The starting design is a 63-residue, three-helix minibinder directed at FliS, a flagellar secretion chaperone from Bacillota.

Target sequence: MNNPYNTYKQQSVMTMTAAEMLLMLYDGLLKELNLGLAAFETKDYGEINRAFQKSQKIINYLSSSLDFKYEIAKNLEALYDYFNHTLVEANVKKDPAHVSDVIGMVTEIRDAYAQAAKTVKIEEAAR

Starting binder: MTEEEAADLADRFTNEGDPDAAKEYVSALRDAIQGKDPEFGKQVRAVFNARAERIFREFFLDQ

Here is the predicted structure of the unmutated complex.
Amino acid sequence: MNNPYNTYKQQSVMTMTAAEMLLMLYDGLLKELNLGLAAFETKDYGEINRAFQKSQKIINYLSSSLDFKYEIAKNLEALYDYFNHTLVEANVKKDPAHVSDVIGMVTEIRDAYAQAAKTVKIEEAAR
Amino acid sequence: MTEEEAADLADRFTNEGDPDAAKEYVSALRDAIQGKDPEFGKQVRAVFNARAERIFREFFLDQ
């Protein structure tokens, strides 16, 4: 079964570094968090539920990738659990304020990974 | 960050939902990712290289 769209996607994944793929997961999470946050303005509860369920799915993938040999993995797990709990409470209480806090914290972690990935590429290029 | 500081922050954001405690915890985590834990940097590259295609397949292609 030849599907040019699937072939194109597989080629794109094959050329990406692990850091680029991780950053895309974080960007996808931020996209869904922002969509869910915006849906509070229109009281679109179906959209809030869809966006937060996808956000939790991305968070669960990130959590499942952790290697608990490293102490930082326990810290990340605790934060991912807090993010998931915050999204559930925001939906139940109809209070988006803590969603903005999650977006800020996810952004900070994403930027840390982006900076670390740049440092590795600079060191490799310097030979 | 000490074990006592980390436990205090985690207790405050898990039990009280304190976003300032969570933000402080994230700042310490950021520092660890960026340079104070080079073994985690190696682990992140090794683990996600091995798993990155599987994660994308499960998230973007099989759903």

The binder's second helix lays Ala22, Val26, Leu29 and Ile33 along a largely nonpolar helical surface of FliS, while its Lys23 and Arg30 form salt bridges with target Asp101 and Glu108. The first helix contributes Phe13, and the third extends toward target Met21, Leu22 and Ser65. All structures and effects described here are computed, with each verdict resting on a model's assessment of the interface and none on an experiment. Each variant makes one replacement in the template, the best binder up to that point.

## Valine at 33

The first variant has valine in place of Ile33, which rests against target Ala112 and Tyr113. It scores above the starting design and becomes the template. The binder shifts, bringing Val33 against target Ala112, Gln115 and Ala116, and binder Arg45 against Ala116. A shorter side chain may let the helix settle better over these small alanines.

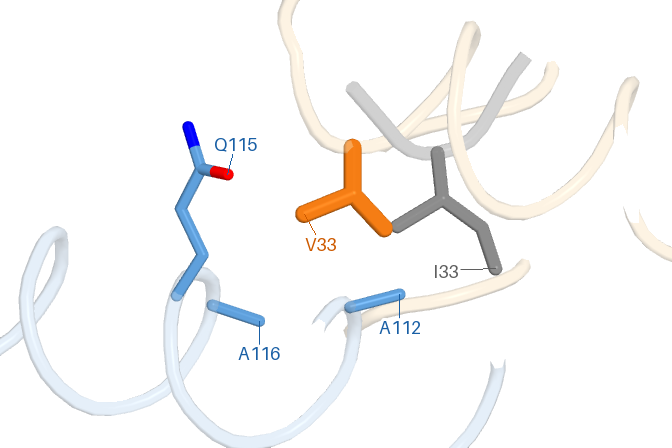
Valine (orange) in place of Ile33 (gray) near target Ala112, Gln115 and Ala116 (blue), with the old binder overlaid on the new pose. The close-ups each come from a single predicted structure, whose polar contacts are dashed; the text goes by what most predictions agree on, which may be fewer bonds.

## Aspartate at 49

Aspartate in place of Asn49 adds a charge where the third helix grazes target Tyr113 and Val120. Computed binding is essentially unchanged, and the template stands. Asp49 forms a hydrogen bond with Tyr113, a gain perhaps offset by the cost of drawing a carboxylate out of water.

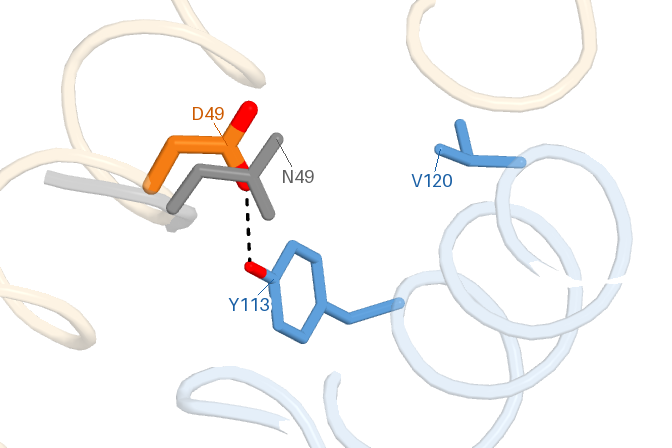
Aspartate in place of Asn49, with target Tyr113 and Val120.

## Serine at 13

Serine in place of Phe13 alters a first-helix residue that lies across target Ala78, Leu79 and Tyr82. The replacement is computed to be unfavorable. Serine retains only the Tyr82 contact, and a new hydrogen bond from binder Thr14 to the Ala78 backbone apparently cannot make up for the ring's nonpolar coverage.

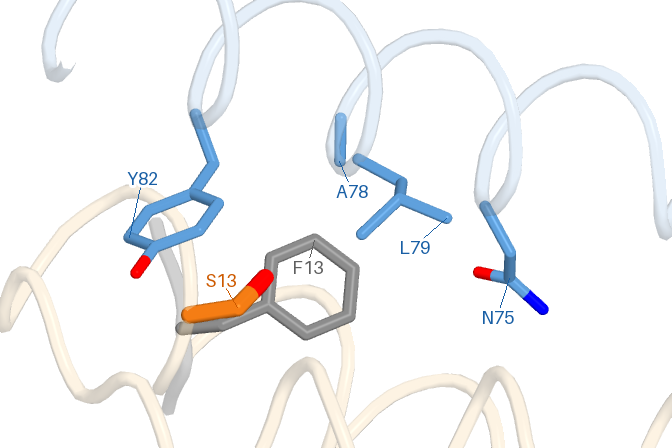
Serine in place of Phe13, beside target Ala78, Leu79 and Tyr82.

## Histidine at 48

This variant carries histidine in place of Phe48, a third-helix neighbor of target Tyr113. It scores below the template. In a shifted pose, histidine touches target Leu22, Leu62 and Leu66 and hydrogen-bonds to Tyr80 and Tyr113. Despite the added contacts, a polar ring may be poorly suited to such leucine-rich surroundings.

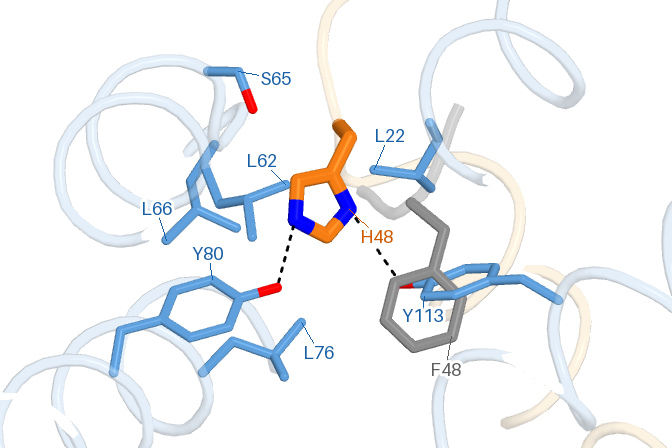
Histidine in place of Phe48 among target Leu22, Leu62, Leu66, Tyr80 and Tyr113, with the old binder overlaid on the new pose.

## Arginine at 19

Early in the second helix, arginine in place of Pro19 changes a residue that only brushes target Tyr82. The variant scores level with the template and is not retained. Arginine reaches target His98 and hydrogen-bonds to it, but a flexible contact at the rim probably competes with water.

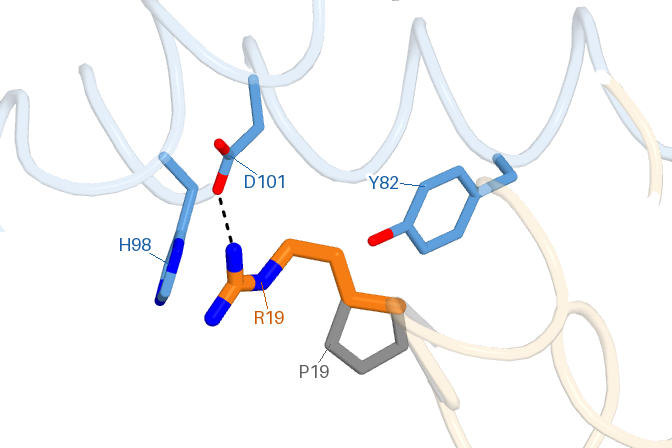
Arginine in place of Pro19, with target Tyr82, His98 and Asp101.

## Phenylalanine at 30

Phenylalanine in place of Arg30 puts an aromatic ring where the second helix has a salt bridge to target Glu108. By the model, this variant is far less likely to bind. No reliable pose emerges, so new contacts cannot be assigned, although leaving Glu108 without its positive partner is a plausible cause.

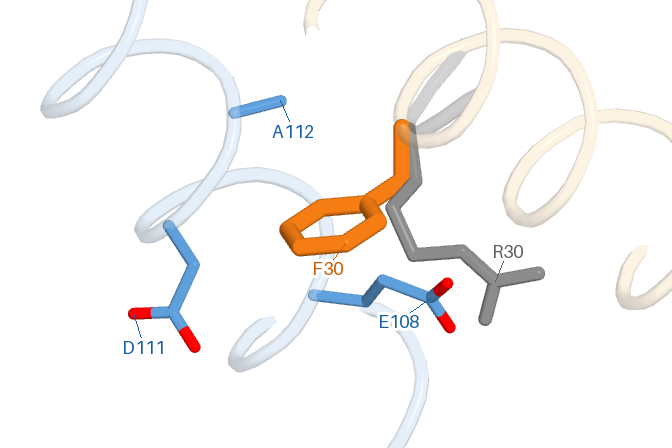
Phenylalanine in place of Arg30, with target Glu108, Asp111 and Ala112.

## Glycine at 52

In the third helix, glycine in place of Ala52 removes a methyl group that meets target Ala18. Computed binding goes down sharply. Glycine merely skims target Met21, the binder shifts, and its Arg51 loses contact with target Leu22 and Tyr26. Alanine likely both fills a small space and steadies the helix.

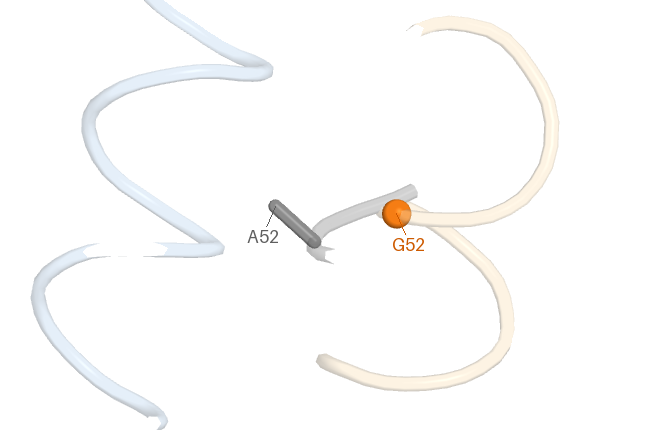
Glycine in place of Ala52, with the old binder overlaid on the new pose.

## Histidine at 54

Histidine in place of Arg54 shortens a third-helix side chain that hydrogen-bonds to the backbone of target Leu66, in a loop. The result is far inferior by the score. Histidine finds no lasting contact, and binder Arg51 loses its hydrogen bonds to target Tyr26 and the Leu62 backbone. The penalty may reflect this wider disturbance more than the Leu66 bond alone.

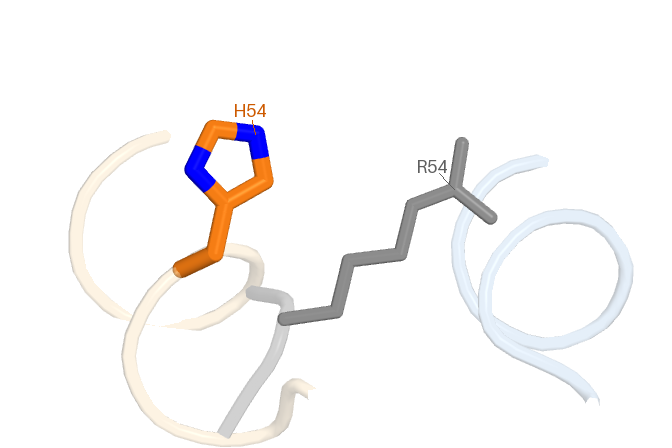
Histidine in place of Arg54, with the old binder overlaid on the new pose.

## Methionine at 23

Binder Lys23 lies against target Met105 and pairs with Asp101. With methionine in place of Lys23, the design scores far below the template. The model cannot position this binder with confidence. Since methionine offers a similarly long side chain without the charge, the salt bridge is probably what is missed.

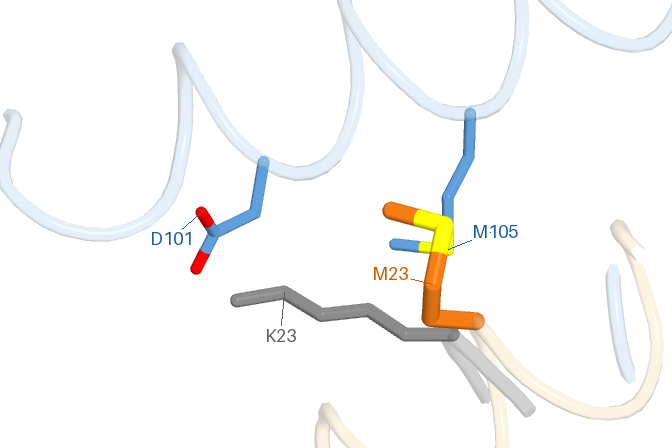
Methionine in place of Lys23, with target Asp101 and Met105.

## Methionine at 18

Methionine in place of Asp18 changes a loop residue in marginal contact with target Tyr82. The replacement is computed to be strongly unfavorable. Methionine has no stable partner on FliS, and the contacts do not explain the drop. One possibility is that aspartate caps the start of the binder's second helix.

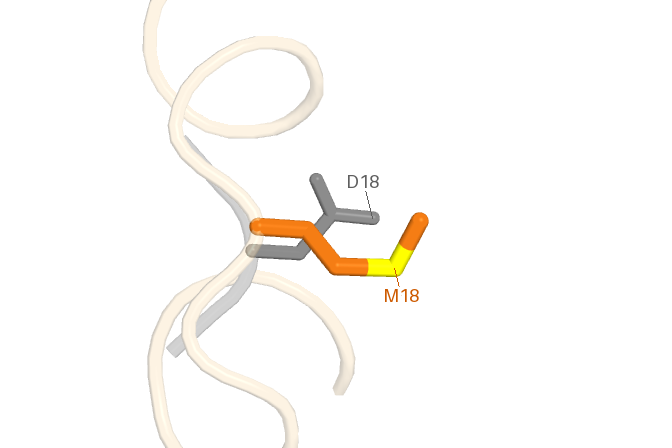
Methionine in place of Asp18 on the binder.

## Tyrosine at 47

Tyrosine in place of Val47 enlarges a third-helix residue seated against target Tyr70, Ile72 and Ala73. Computed binding goes down. The ring additionally reaches target Leu66 and Leu76, but binder Ala46 and Ala50 lose their contacts with target Tyr70 and Asp67, respectively. Its bulk seems to hold the helix away from the target's loop.

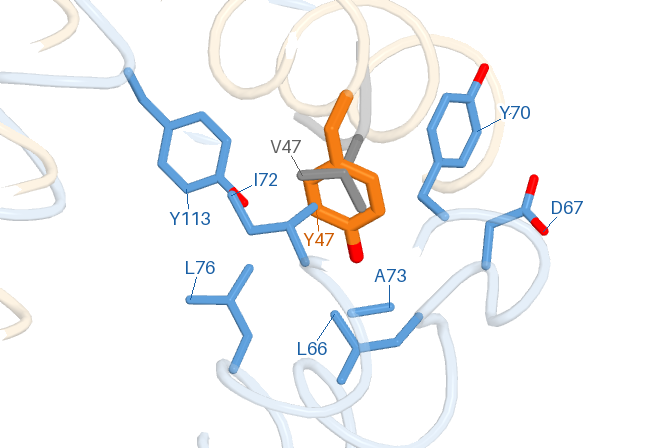
Tyrosine in place of Val47, among target Leu66, Tyr70, Ile72, Ala73 and Leu76.

## Proline at 22

Here the second helix has proline in place of Ala22, which sits against target Tyr82 and Met105. The variant is less likely to bind, by the model. Proline touches the same residues, so the cause may lie in the backbone, where it cannot donate a helical hydrogen bond.

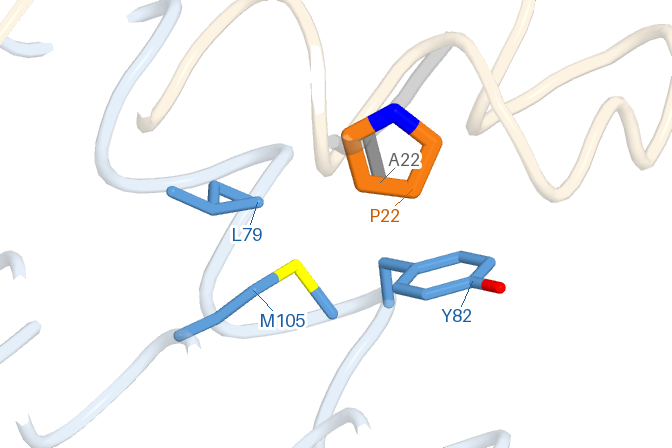
Proline in place of Ala22, with target Leu79, Tyr82 and Met105.

## Glutamate at 51

Glutamate in place of Arg51 reverses a charge in the third helix. The arginine contacts target Leu22, Ser65 and Leu66, and hydrogen-bonds to Tyr26, Tyr80 and the Leu62 backbone. The variant is superior by the score and becomes the template, keeping Val33. Glutamate retains only the Ser65 and Leu66 contacts, while binder Ile55 now meets target Leu25 and binder Phe56 meets target Met21. Burying the long, charged arginine may have cost more than its hydrogen bonds returned.

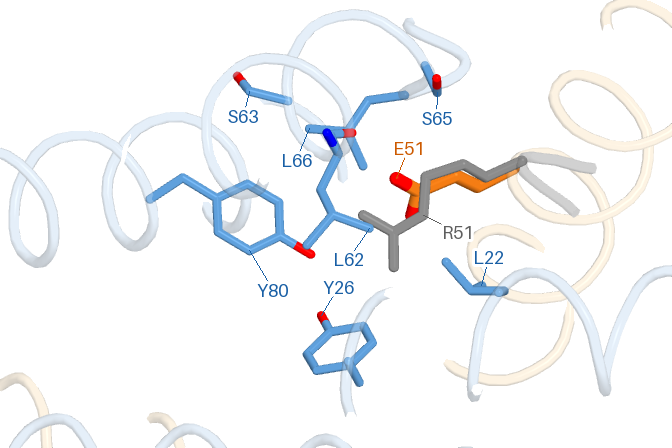
Glutamate in place of Arg51, with target Leu22, Tyr26, Ser65, Leu66 and Tyr80.

## Valine at 29

Valine in place of Leu29 trims a second-helix residue that now only grazes target Ile72, Leu76 and Ile109. Computed binding holds about steady, and leucine stays. Valine makes no persistent target contact, while binder Phe48 gains one with Leu76, suggesting that little depends on position 29.

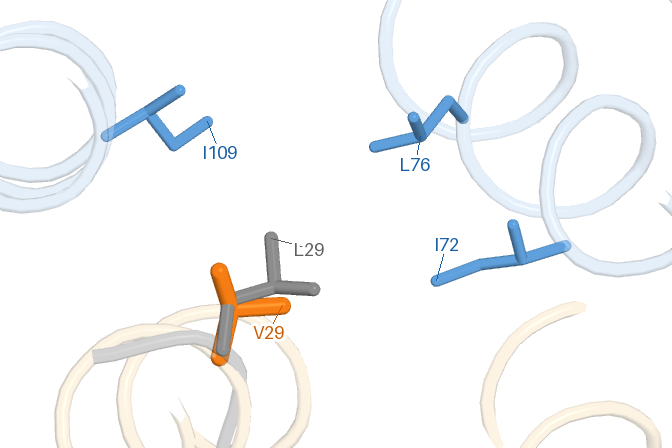
Valine in place of Leu29, with target Ile72, Leu76 and Ile109.

## Valine at 10

In the first helix, valine in place of Ala10 enlarges a residue just within reach of target Asn75 and Ala78. The replacement is computed to be favorable and joins Val33 and Glu51 in the template. Valine rests against Asn75 and plausibly fills a gap, although binder Glu3 and Tyr25 lose their respective contacts with target Glu71 and Leu79.

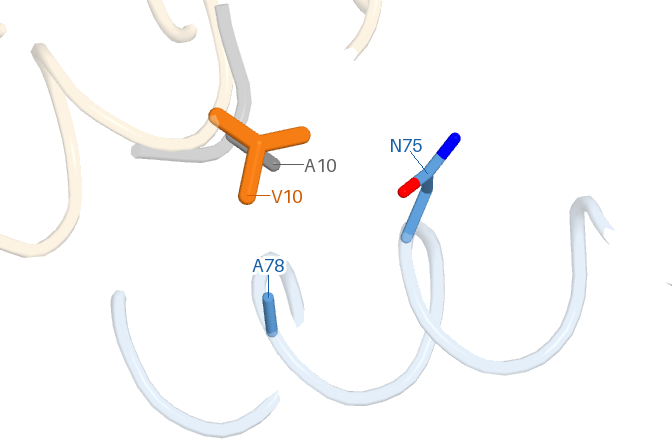
Valine in place of Ala10, with target Asn75 and Ala78.

## Lysine at 30

In this template, binder Arg30 has only slight contact with target Glu108 and Ala112. Lysine in place of Arg30 scores about the same and is not adopted. It brushes the same residues. Taken with the phenylalanine variant, this suggests that a flexible, positive side chain suits the site beside Glu108.

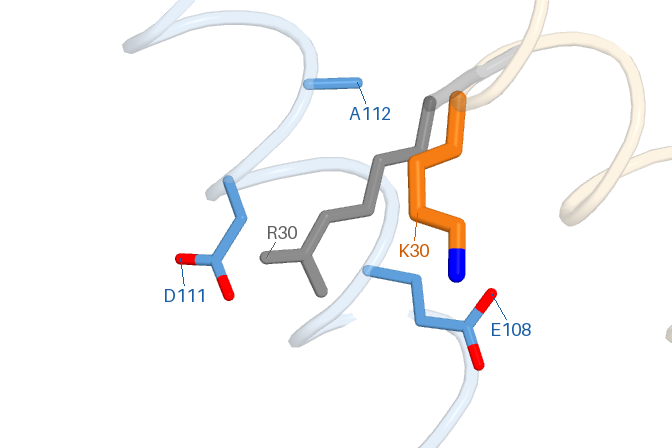
Lysine in place of Arg30, with target Glu108, Asp111 and Ala112.

## Methionine at 29

Methionine in place of Leu29 brings a more flexible chain to a position lightly touching target Leu76 and Ile109. The change is computed to be neutral, so the template remains. Methionine meets both residues more closely, but as with valine, the degree of contact here appears to matter little.

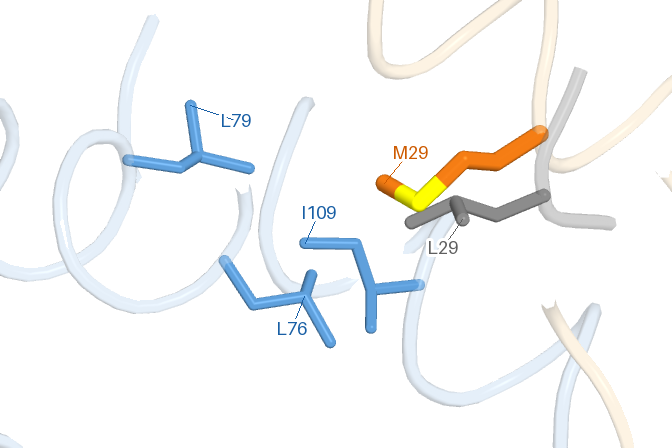
Methionine in place of Leu29, with target Leu76, Leu79 and Ile109.

## Tyrosine at 54

Binder Arg54 now lies against target Asp67 as well as hydrogen-bonding to the Leu66 backbone. With tyrosine in place of Arg54, the design is about as likely to bind, by the model, and arginine is kept. The ring rests on target Ser65, and binder Glu58 loses its hydrogen bond to target Tyr61. The Leu66 bond thus seems dispensable here. The contrast with histidine could reflect either tyrosine's packing or the different template, which no longer has Arg51.

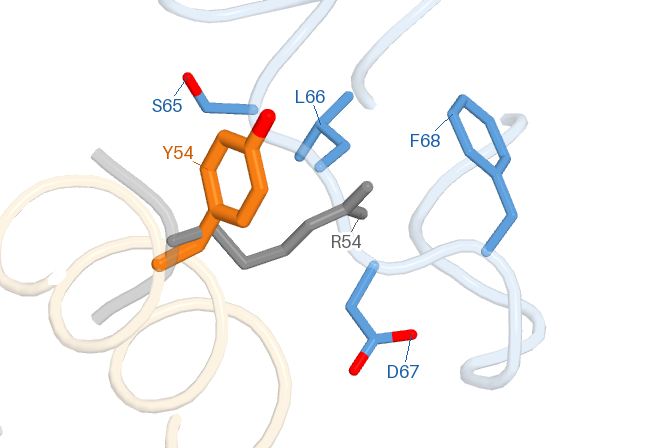
Tyrosine in place of Arg54, with target Ser65, Leu66, Asp67 and Phe68.

## Alanine at 33

Alanine in place of Val33 shrinks the side chain facing target Ala112, Gln115 and Ala116. The variant scores on a par with the template, which keeps valine. Alanine still touches Ala112 and Gln115, consistent with a site that accepts small residues more readily than isoleucine.

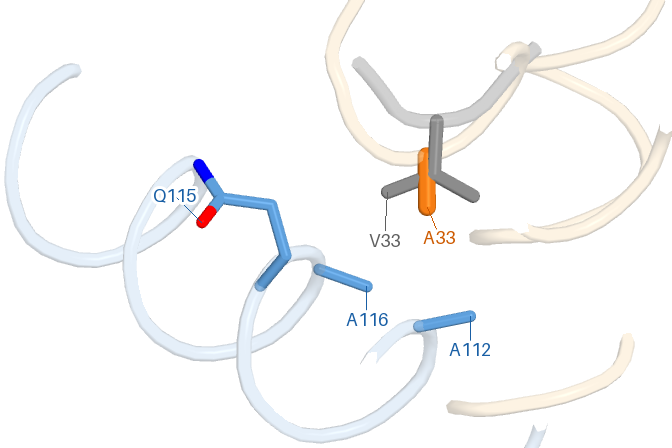
Alanine in place of Val33, with target Ala112, Gln115 and Ala116.

## The resulting design

The best design combines valine in place of Ala10, valine in place of Ile33 and glutamate in place of Arg51. It scores far above the start, and its interface is predicted with confidence.

Final binder: MTEEEAADLVDRFTNEGDPDAAKEYVSALRDAVQGKDPEFGKQVRAVFNAEAERIFREFFLDQ

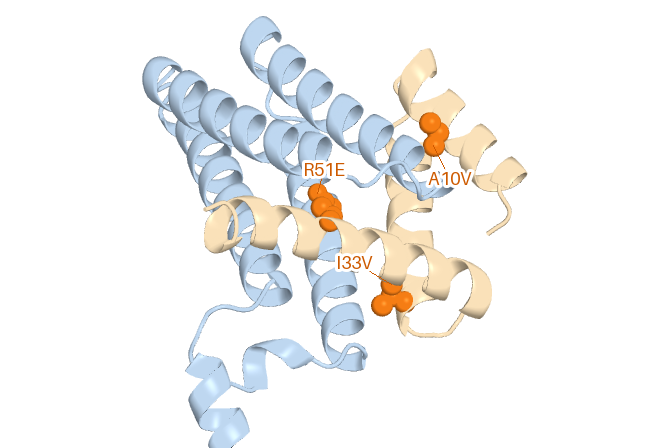
The final complex, with FliS in pale blue, the binder in pale orange and the side chains that differ from the start as orange spheres.

## What FliS asks of a binder

The predictions favor a nonpolar face with side chains sized to each site. Binder Phe13 covers target Ala78, Leu79 and Tyr82, and binder Phe48 lies against target Leu76, Ile109, Ala112 and Tyr113. Compact residues suit the binder's other close approaches: valine at 10 and 47, alanine at 22 and 52, and either at 33. Binder Val26, Ile55, Phe56, Phe59 and Phe60 extend this face, though no variant tests them.

Among the binder's charged residues, the model favors Lys23 opposite target Asp101, arginine or lysine at 30 near target Glu108, glutamate over arginine at 51, and aspartate over methionine at 18. Position 54 accepts arginine or, in the final template, tyrosine, while 19, 29 and 49 tolerate the replacements tried.

The predictions argue against polar substitutes for Phe13 and Phe48, nonpolar residues at 23 and 30, bulk at 47, proline at 22, glycine at 52 and, at least alongside Arg51, histidine at 54. Added contacts alone are a poor guide, since several variants gain hydrogen bonds or packing with no rise in computed binding.